# Substitutions in an antibody Fv against SH3 domain-binding glutamic acid-rich-like protein 3

The target was SH3 domain-binding glutamic acid-rich-like protein 3 from Neopterygii.

Target sequence: MALTIYYSSVSGSREVKQQQTEIFQYLDSMKMKYKALDIAVSNDIKQEMRQKTGNPTAMPPQIFNGEVYCGDYAIFFQALEDRKADEFFKASSSKSSTAFC

Starting Fv, numbered sequentially along each chain: VH: EVQLVESGGGLVQPGGSLRLSCVASGLDISMAAMSWVRQAPGKGLEWVSAISFIRDKTYYSDSVKGRFTISRDSSMNTLYLQMDSLRVEDTAVYFCARDQLYYGDGDDYYPFGADYWGQGTLVTVSS VL: QSVVTQPPSVSAAPGQKVTISCSGGSFGDDDNYVSWYQQLPGTAPKLLIYDNSKRFSGIPDRFSGSKSGTSATLDITGLQTGDEADYYCGTLDDSTKSTVFGGGTKLTVL

Predicted starting complex, target first:
Amino acid sequence: MALTIYYSSVSGSREVKQQQTEIFQYLDSMKMKYKALDIAVSNDIKQEMRQKTGNPTAMPPQIFNGEVYCGDYAIFFQALEDRKADEFFKASSSKSSTAFC
Amino acid sequence: EVQLVESGGGLVQPGGSLRLSCVASGLDISMAAMSWVRQAPGKGLEWVSAISFIRDKTYYSDSVKGRFTISRDSSMNTLYLQMDSLRVEDTAVYFCARDQLYYGDGDDYYPFGADYWGQGTLVTVSS
Amino acid sequence: QSVVTQPPSVSAAPGQKVTISCSGGSFGDDDNYVSWYQQLPGTAPKLLIYDNSKRFSGIPDRFSGSKSGTSATLDITGLQTGDEADYYCGTLDDSTKSTVFGGGTKLTVL
């Protein structure tokens, strides 16, 4: 498992800051390993995030397992609500419209 | 666009205290892992202390543990290093830096790059 | 404390390649990541390479890093006189859970 979280340290939205914090707090409470890449201080990191999501207007936070896109906050939150966090971070092998890893 | 500016260095006697500040712009320090790194005159880099942003967990090198305290004030976007019981071997230029971290289980601190650095502030400990 | 060793100096002519090594620490561990820094005379360090091999933003591709076995390397190709600097690797010292830097390598471009 090679989790990467793209986030912004310069969010103009309290909602986005809270969403990012919830993701980090969840990962930390579950003792999961991850890399946190800040898009606010590097346009190359922001473009990497957007290229990897396949969405040229993607906004943080964005969650990856290696090269596989897990989802954004909305998908993460829904996965927790459905008690499918393991599937979210490990992803099904499916290539469907589902953003689970 | 990211700027880190250290201040508070100066000349102090052994056993004295100083407080260093690092004011950040271009990033929100409450969403960043930050560290202090020092460089004695003519010597290499030595990591001193770090603070994570997830749990405000603090980390210290053995050489400063118990004497130095790292902290931050999110409202002022400022990182601090309180240095007590200073020794001659603490003489160095002190840099603040932003760490990119790989987070592990428990209390582990796994840096994989310090991407932005300030220009440093000189601390001289001398009688 | 783990000791991280770098050669004290390297040199080469403009346009050539140098390799700077970094050894010691916990280089065989999956969760130990190497970074590389350039420090021009009288300036603060600047990140070149993070996460073993990723170039930081704005760093030209003539700088590359790798980690293998018990060592890591920084390769600099197409040397320029502006590359004269001290170069440091940084990694985790697992025994103290702190960052350790190598002793530094002075690059001279002849």
């Amino acid at each position: 498992m090679a989790l990467t979280i793209y986030y912004s340290s310069v969010s103009g939205s309290r909602e986005v800051k809270q969403q990012q914090t919830e993701i980090f707090q969840y990962l930390d409470s579950m003792k999961m390993k991850y890399k946190a890449l800040d898009i606010a201080v590097s346009n190359d990191i922001k473009q990497e995030m957007r290229q990897k999501t396949g969405n040229p207007t993607a906004m943080p936070p964005q969650i990856f397992n290696g090269e596989v896109y897990c989802g954004d906050y909305a998908i993460f939150f829904q996965a927790l609500e459905d008690r499918k966090a393991d599937e979210f971070f490990k992803a099904s092998s499916s290539k469907s419209s589902t953003a689970f890893c | 666009e990211v700027q880190l500016v250290e201040s508070g260095g100066g000349l102090v006697q052994p056993g004295g205290s100083l407080r260093l500040s690092c004011v950040a712009s271009g990033l929100d320090i409450s969403m960043a892992a930050m560290s202090w790194v020092r460089q004695a005159p003519g010597k290499g880099l030595e990591w001193v202390s770090a603070i994570s942003f997830i749990r405000d967990k603090t980390y210290y090198s053995d050489s400063v543990k118990g004497r130095f305290t790292i902290s931050r004030d999110s409202s002022m976007n400022t990182l601090y290093l309180q240095m007590d019981s200073l020794r001659v071997e603490d003489t160095a230029v002190y840099f603040c830096a932003r760490d990119q971290l790989y987070y592990g289980d428990g209390d582990d601190y796994y840096p994989f790059g310090a991407d932005y650095w300030g220009q440093g502030t000189l601390v001289t400990v001398s009688s | 404390q783990s000791v991280v060793t770098q050669p004290p100096s390297v040199s080469a002519a403009p346009g050539q390649k140098v390799t700077i090594s970094c050894s010691g620490g916990s280089f065989g561990d999956d969760d130990n990541y190497v970074s590389w820094y350039q420090q021009l005379p009288g300036t603060a360090p600047k990140l070149l390479i993070y996460d073993n091999s990723k170039r930081f933003s704005g760093i030209p591709d003539r700088f590359s890093g790798s980690k293998s076995g018990t060592s890591a390397t920084l390769d600099i190709t197409g040397l320029q006189t502006g590359d004269e600097a001290d170069y440091y690797c940084g990694t985790l010292d697992d025994s103290t859970k702190s960052t350790v830097f190598g002793g530094g390598t002075k690059l001279t471009v002849l």

All structures and effects on binding were computed, not measured by experiment.

## Heavy D105→Y / light S53→D

Heavy D105 in CDR-H3 lay against target K31, while light S53 in CDR-L2 made no lasting contact. The substitutions did not appreciably alter predicted affinity, and the starting design remained the current lead. Heavy Y105 rested against target K31 and K33, suggesting that a ring could stand in for an acid beside these lysines.

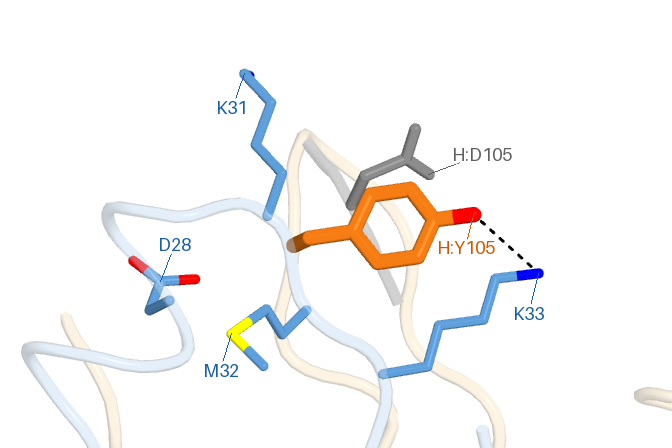
Heavy D105→Y, with the old side chain gray, the new one orange, and target D28, K31, M32 and K33 blue. Only one of the repeated predictions is pictured each time, with dashes for its possible hydrogen bonds; the text goes by what most predictions agree on, which may be fewer bonds.

## Heavy Y103→N / light S57→R

Heavy Y103 in CDR-H3 packed against target Y34 and shared a backbone hydrogen bond with it; light S57 in CDR-L2 grazed target S42 and D44. The pair hurt modelled binding and was dropped. Heavy N103 contacted target K35 instead, and light R57 only brushed target A40 and V41. Losing the hold on target Y34 at this position probably outweighed contacts gained elsewhere.

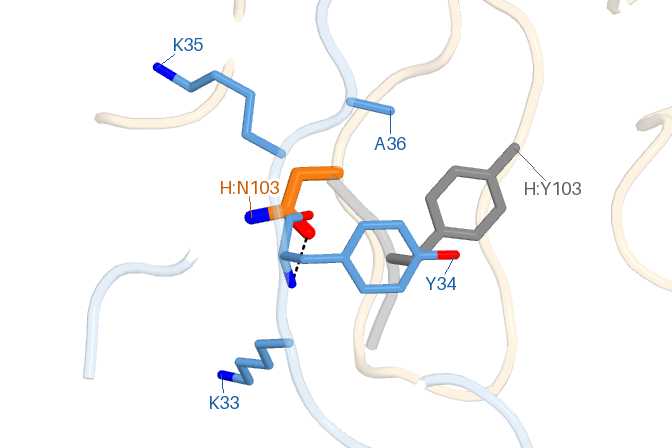
Heavy Y103→N beside target K33, Y34, K35 and A36.

## Heavy R98→I / heavy Y102→K

In CDR-H3, heavy R98 formed a salt bridge with target D38, and heavy Y102 lay against target Y34 and K35. Predicted affinity weakened greatly, and the variant was discarded. It could not be placed reliably on the target, so its contacts were unknown. Removing a charge pair and an aromatic surface together may have been too costly.

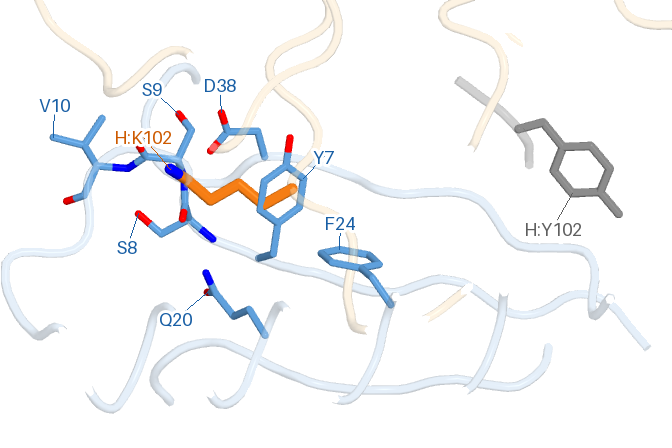
Heavy Y102→K, with the variant overlaid on the earlier design's pose, and target residues including Y7, F24 and D38.

## Heavy L101→S / heavy Y102→R

Heavy L101 in CDR-H3 skimmed target K35 and A36, next to heavy Y102 on target Y34 and K35. The variant was expected to roughly equal the current lead and was not adopted. Heavy S101 grazed target A36, while heavy R102 still met target Y34. Arginine's flat end group may have replaced part of the ring's surface.

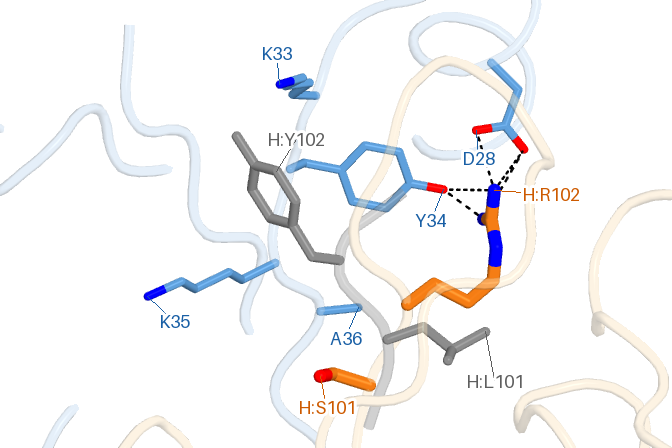
Heavy L101→S / heavy Y102→R near target K33, Y34, K35 and A36.

## Heavy R55→K / heavy D105→E

Heavy R55 in CDR-H2 formed a salt bridge with target D28, and heavy D105 contacted target K31. Computed binding was nearly indistinguishable from that of the current lead, which was retained. Heavy K55 preserved the bridge, and heavy E105 shifted to target K33. Both substitutions conserved charge, which probably explained the tolerance.

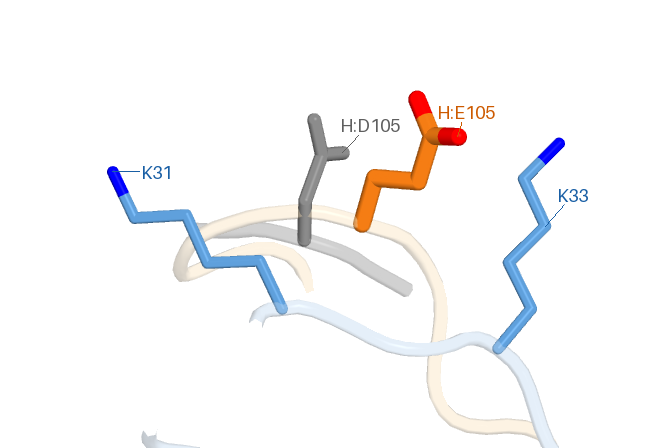
Heavy D105→E with target K31 and K33.

## Heavy R55→N / heavy F112→K

Heavy R55 paired with target D28, and heavy F112 in CDR-H3 rested on target K35 and L37. The substitutions left predicted affinity about the same and were not kept. Neither new residue held a persistent contact. The salt bridge and the phenylalanine packing therefore appeared dispensable here, although the contacts did not show why.

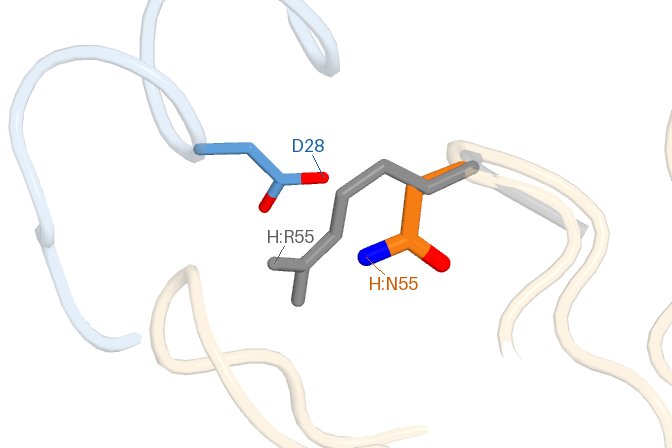
Heavy R55→N with target D28.

## Heavy T58→I / heavy D107→G

Neither heavy T58 in CDR-H2 nor heavy D107 in CDR-H3 consistently touched the target. The pair helped modelled binding, and the variant became the current lead.

The new residues also stayed off the target, but light Y33 now packed against target K35. Light K54 lost its unfavorable proximity to that lysine and formed a salt bridge with target E48. A more flexible CDR-H3 may have let the light chain settle differently, though neither substitution was tested alone.

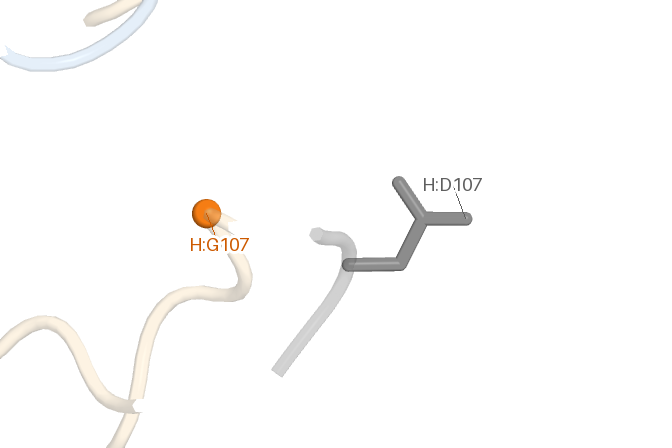
Heavy D107→G, with the old binder overlaid on the new pose and no target residue near enough to draw.

## Heavy A32→G / light D51→S

Heavy A32 in CDR-H1 grazed target Y7, and light D51 in CDR-L2 formed a salt bridge with target K35. The variant was expected to fall short of the current lead and was set aside. Heavy G32 still grazed target Y7, but light S51 only brushed the lysine. The missing charge pair was a plausible cause, alongside lost heavy-chain contacts with target Y7, K17 and V41.

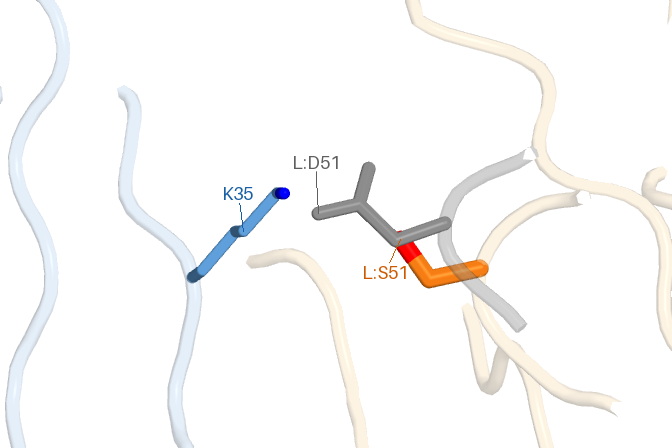
Light D51→S with target K35.

## Heavy A32→S / heavy G104→S

Heavy A32 lightly touched target Y7, as heavy G104 in CDR-H3 did target K33. Predicted binding was tighter, and this variant became the current lead. Heavy S32 had no lasting contact, heavy S104 still skimmed target K33, and heavy D105 lost a salt bridge to that lysine. The contacts did not explain the gain; the serines may have influenced loop shape.

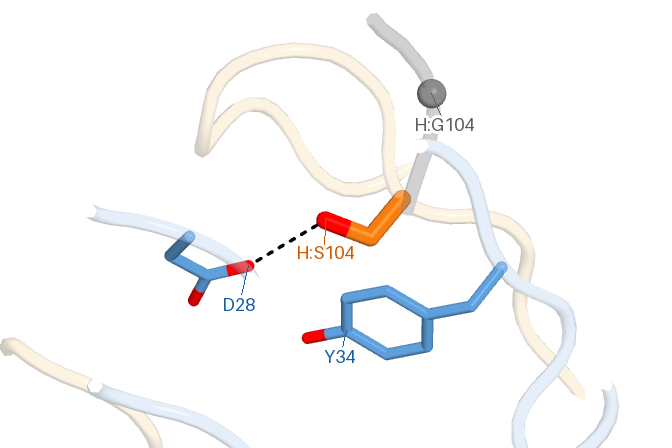
Heavy G104→S with target D28 and Y34, the old binder overlaid on the new pose.

## Heavy K57→R / light K97→G

Neither heavy K57 in CDR-H2 nor light K97 in CDR-L3 steadily engaged the target. The substitutions sharply decreased predicted affinity and were dropped. Heavy R57 gained a salt bridge with target D28, while light G97 stayed out of contact. However, heavy Y103 and F112 lost their packing on target Y34 and K35, respectively, suggesting a shift in CDR-H3 that the new bridge could not offset.

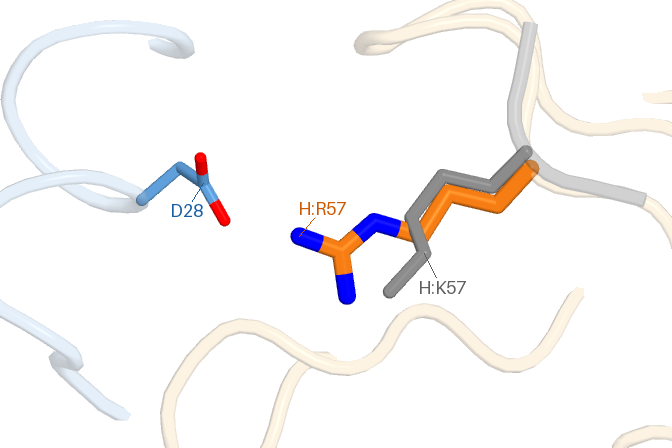
Heavy K57→R with target D28.

## Light S53→N / light T99→P

Light S53 in CDR-L2 and light T99 in CDR-L3 both lacked stable target contacts. The pair hurt computed binding, so the current lead stood. Neither replacement gained a contact, leaving the result unexplained at the interface. Proline may have constrained the CDR-L3 backbone unfavorably.

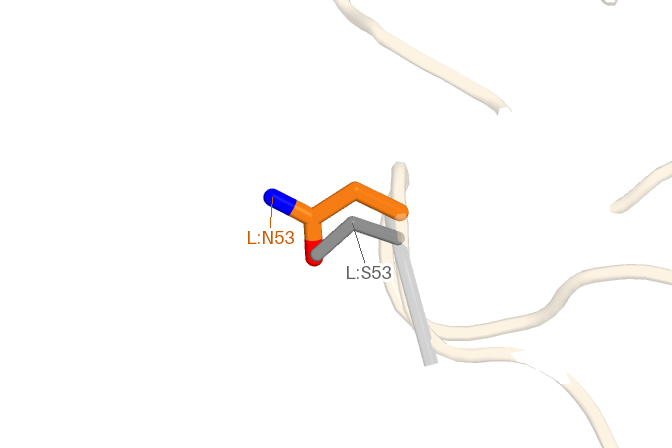
Light S53→N, with no target residue near enough to draw.

## Heavy S52→N / heavy S104→N

Heavy S52 in CDR-H2 had no persistent contact, and heavy S104 grazed target K33. Predicted affinity was much weaker, and the variant was discarded. Both asparagines reproduced the serines' contact pattern, and heavy L27 gained packing on target V41. Nothing there accounted for the loss, though the larger side chains may have crowded their loops.

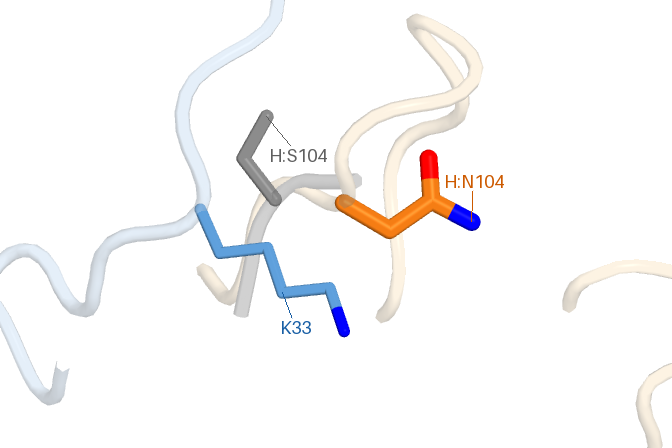
Heavy S104→N with target K33, the old binder overlaid on the new pose.

## Heavy S104→N / light S53→N

Heavy S104 just reached target K33, while light S53 had no regular partner. The variant was expected to bind less well than the current lead and was not adopted. Heavy N104 brushed target K31, M32 and K33, and light N53 remained unengaged. Each substitution had already appeared in a poorer variant, so either could have been responsible.

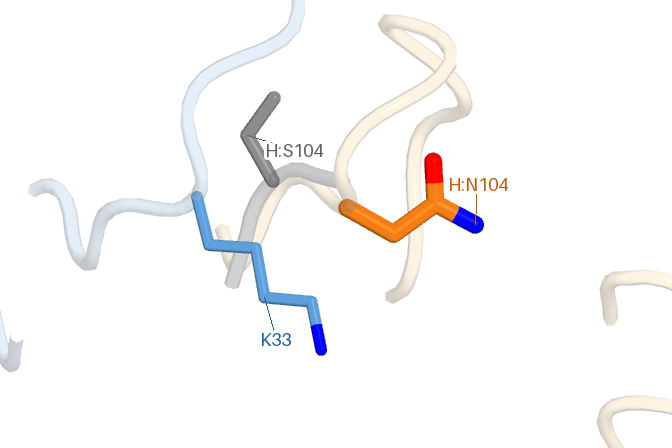
Heavy S104→N near target K33, with the old binder superimposed on this variant's pose.

## Heavy F112→Y / light D51→Y

Both original residues lay against target K35, with light D51 also supplying a salt bridge. Modelled binding was far looser, and the current lead was retained. Light Y51 packed against the lysine and hydrogen-bonded to it but offered no countercharge. Heavy Y112 disengaged, and heavy Y103 lost its packing on target Y34. As with light D51→S, the missing salt bridge probably contributed.

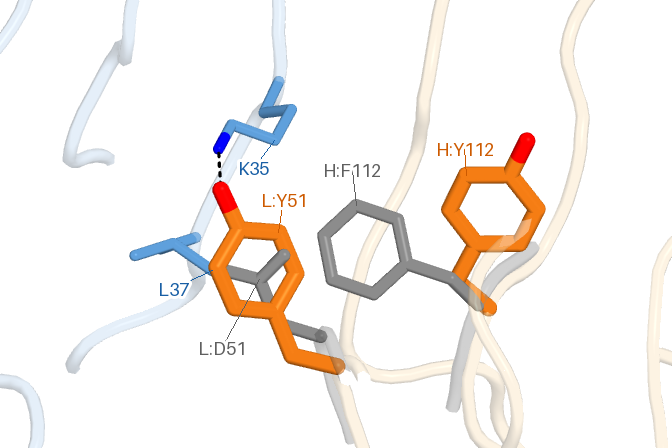
Heavy F112→Y / light D51→Y with target K35 and L37.

## Heavy S52→N / light L92→Y

Neither heavy S52 nor light L92 in CDR-L3 maintained a target contact. The substitutions greatly decreased predicted affinity and were not kept. The new residues made no lasting contacts either. Both variants carrying heavy S52→N fared much worse, hinting that a small residue there supported the neighboring heavy F53 and I54, although the substitution was never isolated.

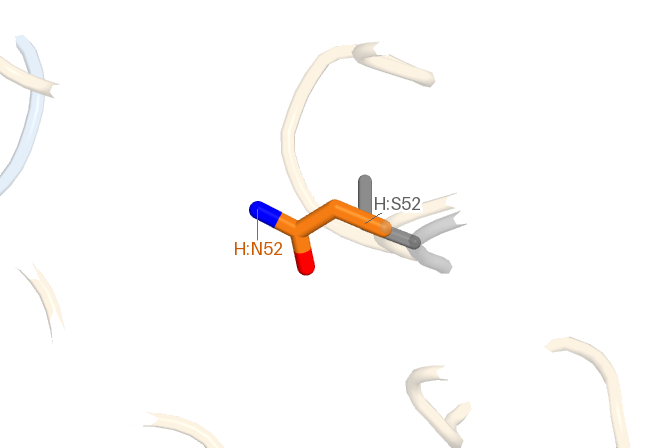
Heavy S52→N, with no target residue near enough to draw.

## Heavy A32→S / heavy T58→I / heavy G104→S / heavy D107→G

The best design carried these four substitutions and was predicted to bind far better than the starting Fv, with moderate confidence in its modelled interface.

Final sequence: VH: EVQLVESGGGLVQPGGSLRLSCVASGLDISMSAMSWVRQAPGKGLEWVSAISFIRDKIYYSDSVKGRFTISRDSSMNTLYLQMDSLRVEDTAVYFCARDQLYYSDGGDYYPFGADYWGQGTLVTVSS VL: QSVVTQPPSVSAAPGQKVTISCSGGSFGDDDNYVSWYQQLPGTAPKLLIYDNSKRFSGIPDRFSGSKSGTSATLDITGLQTGDEADYYCGTLDDSTKSTVFGGGTKLTVL

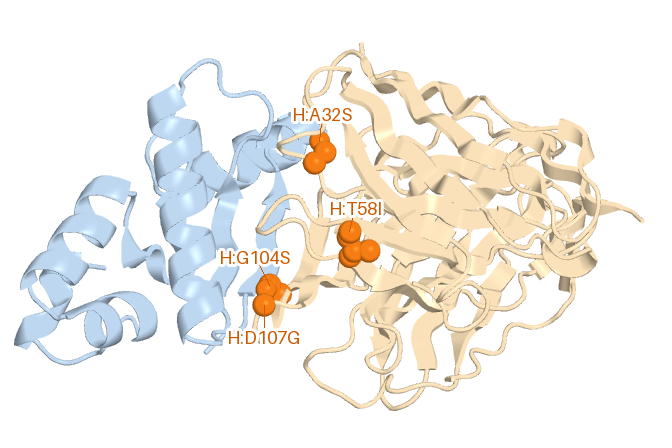
The final complex, with the target pale blue, the binder pale orange and the substituted side chains as orange spheres.

The predictions favored acidic side chains facing the target's lysines: heavy D28 with target K17, light D31 with target K33 and, best supported by the variants, light D51 with target K35. Basic light K54 complemented target E48. Hydrophobic and aromatic residues supplied much of the packing, with heavy M31 on target S9 and K17, heavy F53 and I54 around target F24, heavy Y102 and Y103 on target Y34, and heavy F112 and light Y33 on target K35. Heavy Y109 hydrogen-bonded to target D28. In the starting design, heavy positions 55 and 105 tolerated varied side chains.

Predicted gains came in pairs at positions with little direct contact: isoleucine at heavy 58 with glycine at heavy 107, and serines at heavy 32 and 104. Although no substitution was tested alone, the predictions favored avoiding asparagine at heavy 52, heavy 104 and light 53, keeping the acid at light 51, and preserving the aromatic packing of heavy Y103 on target Y34.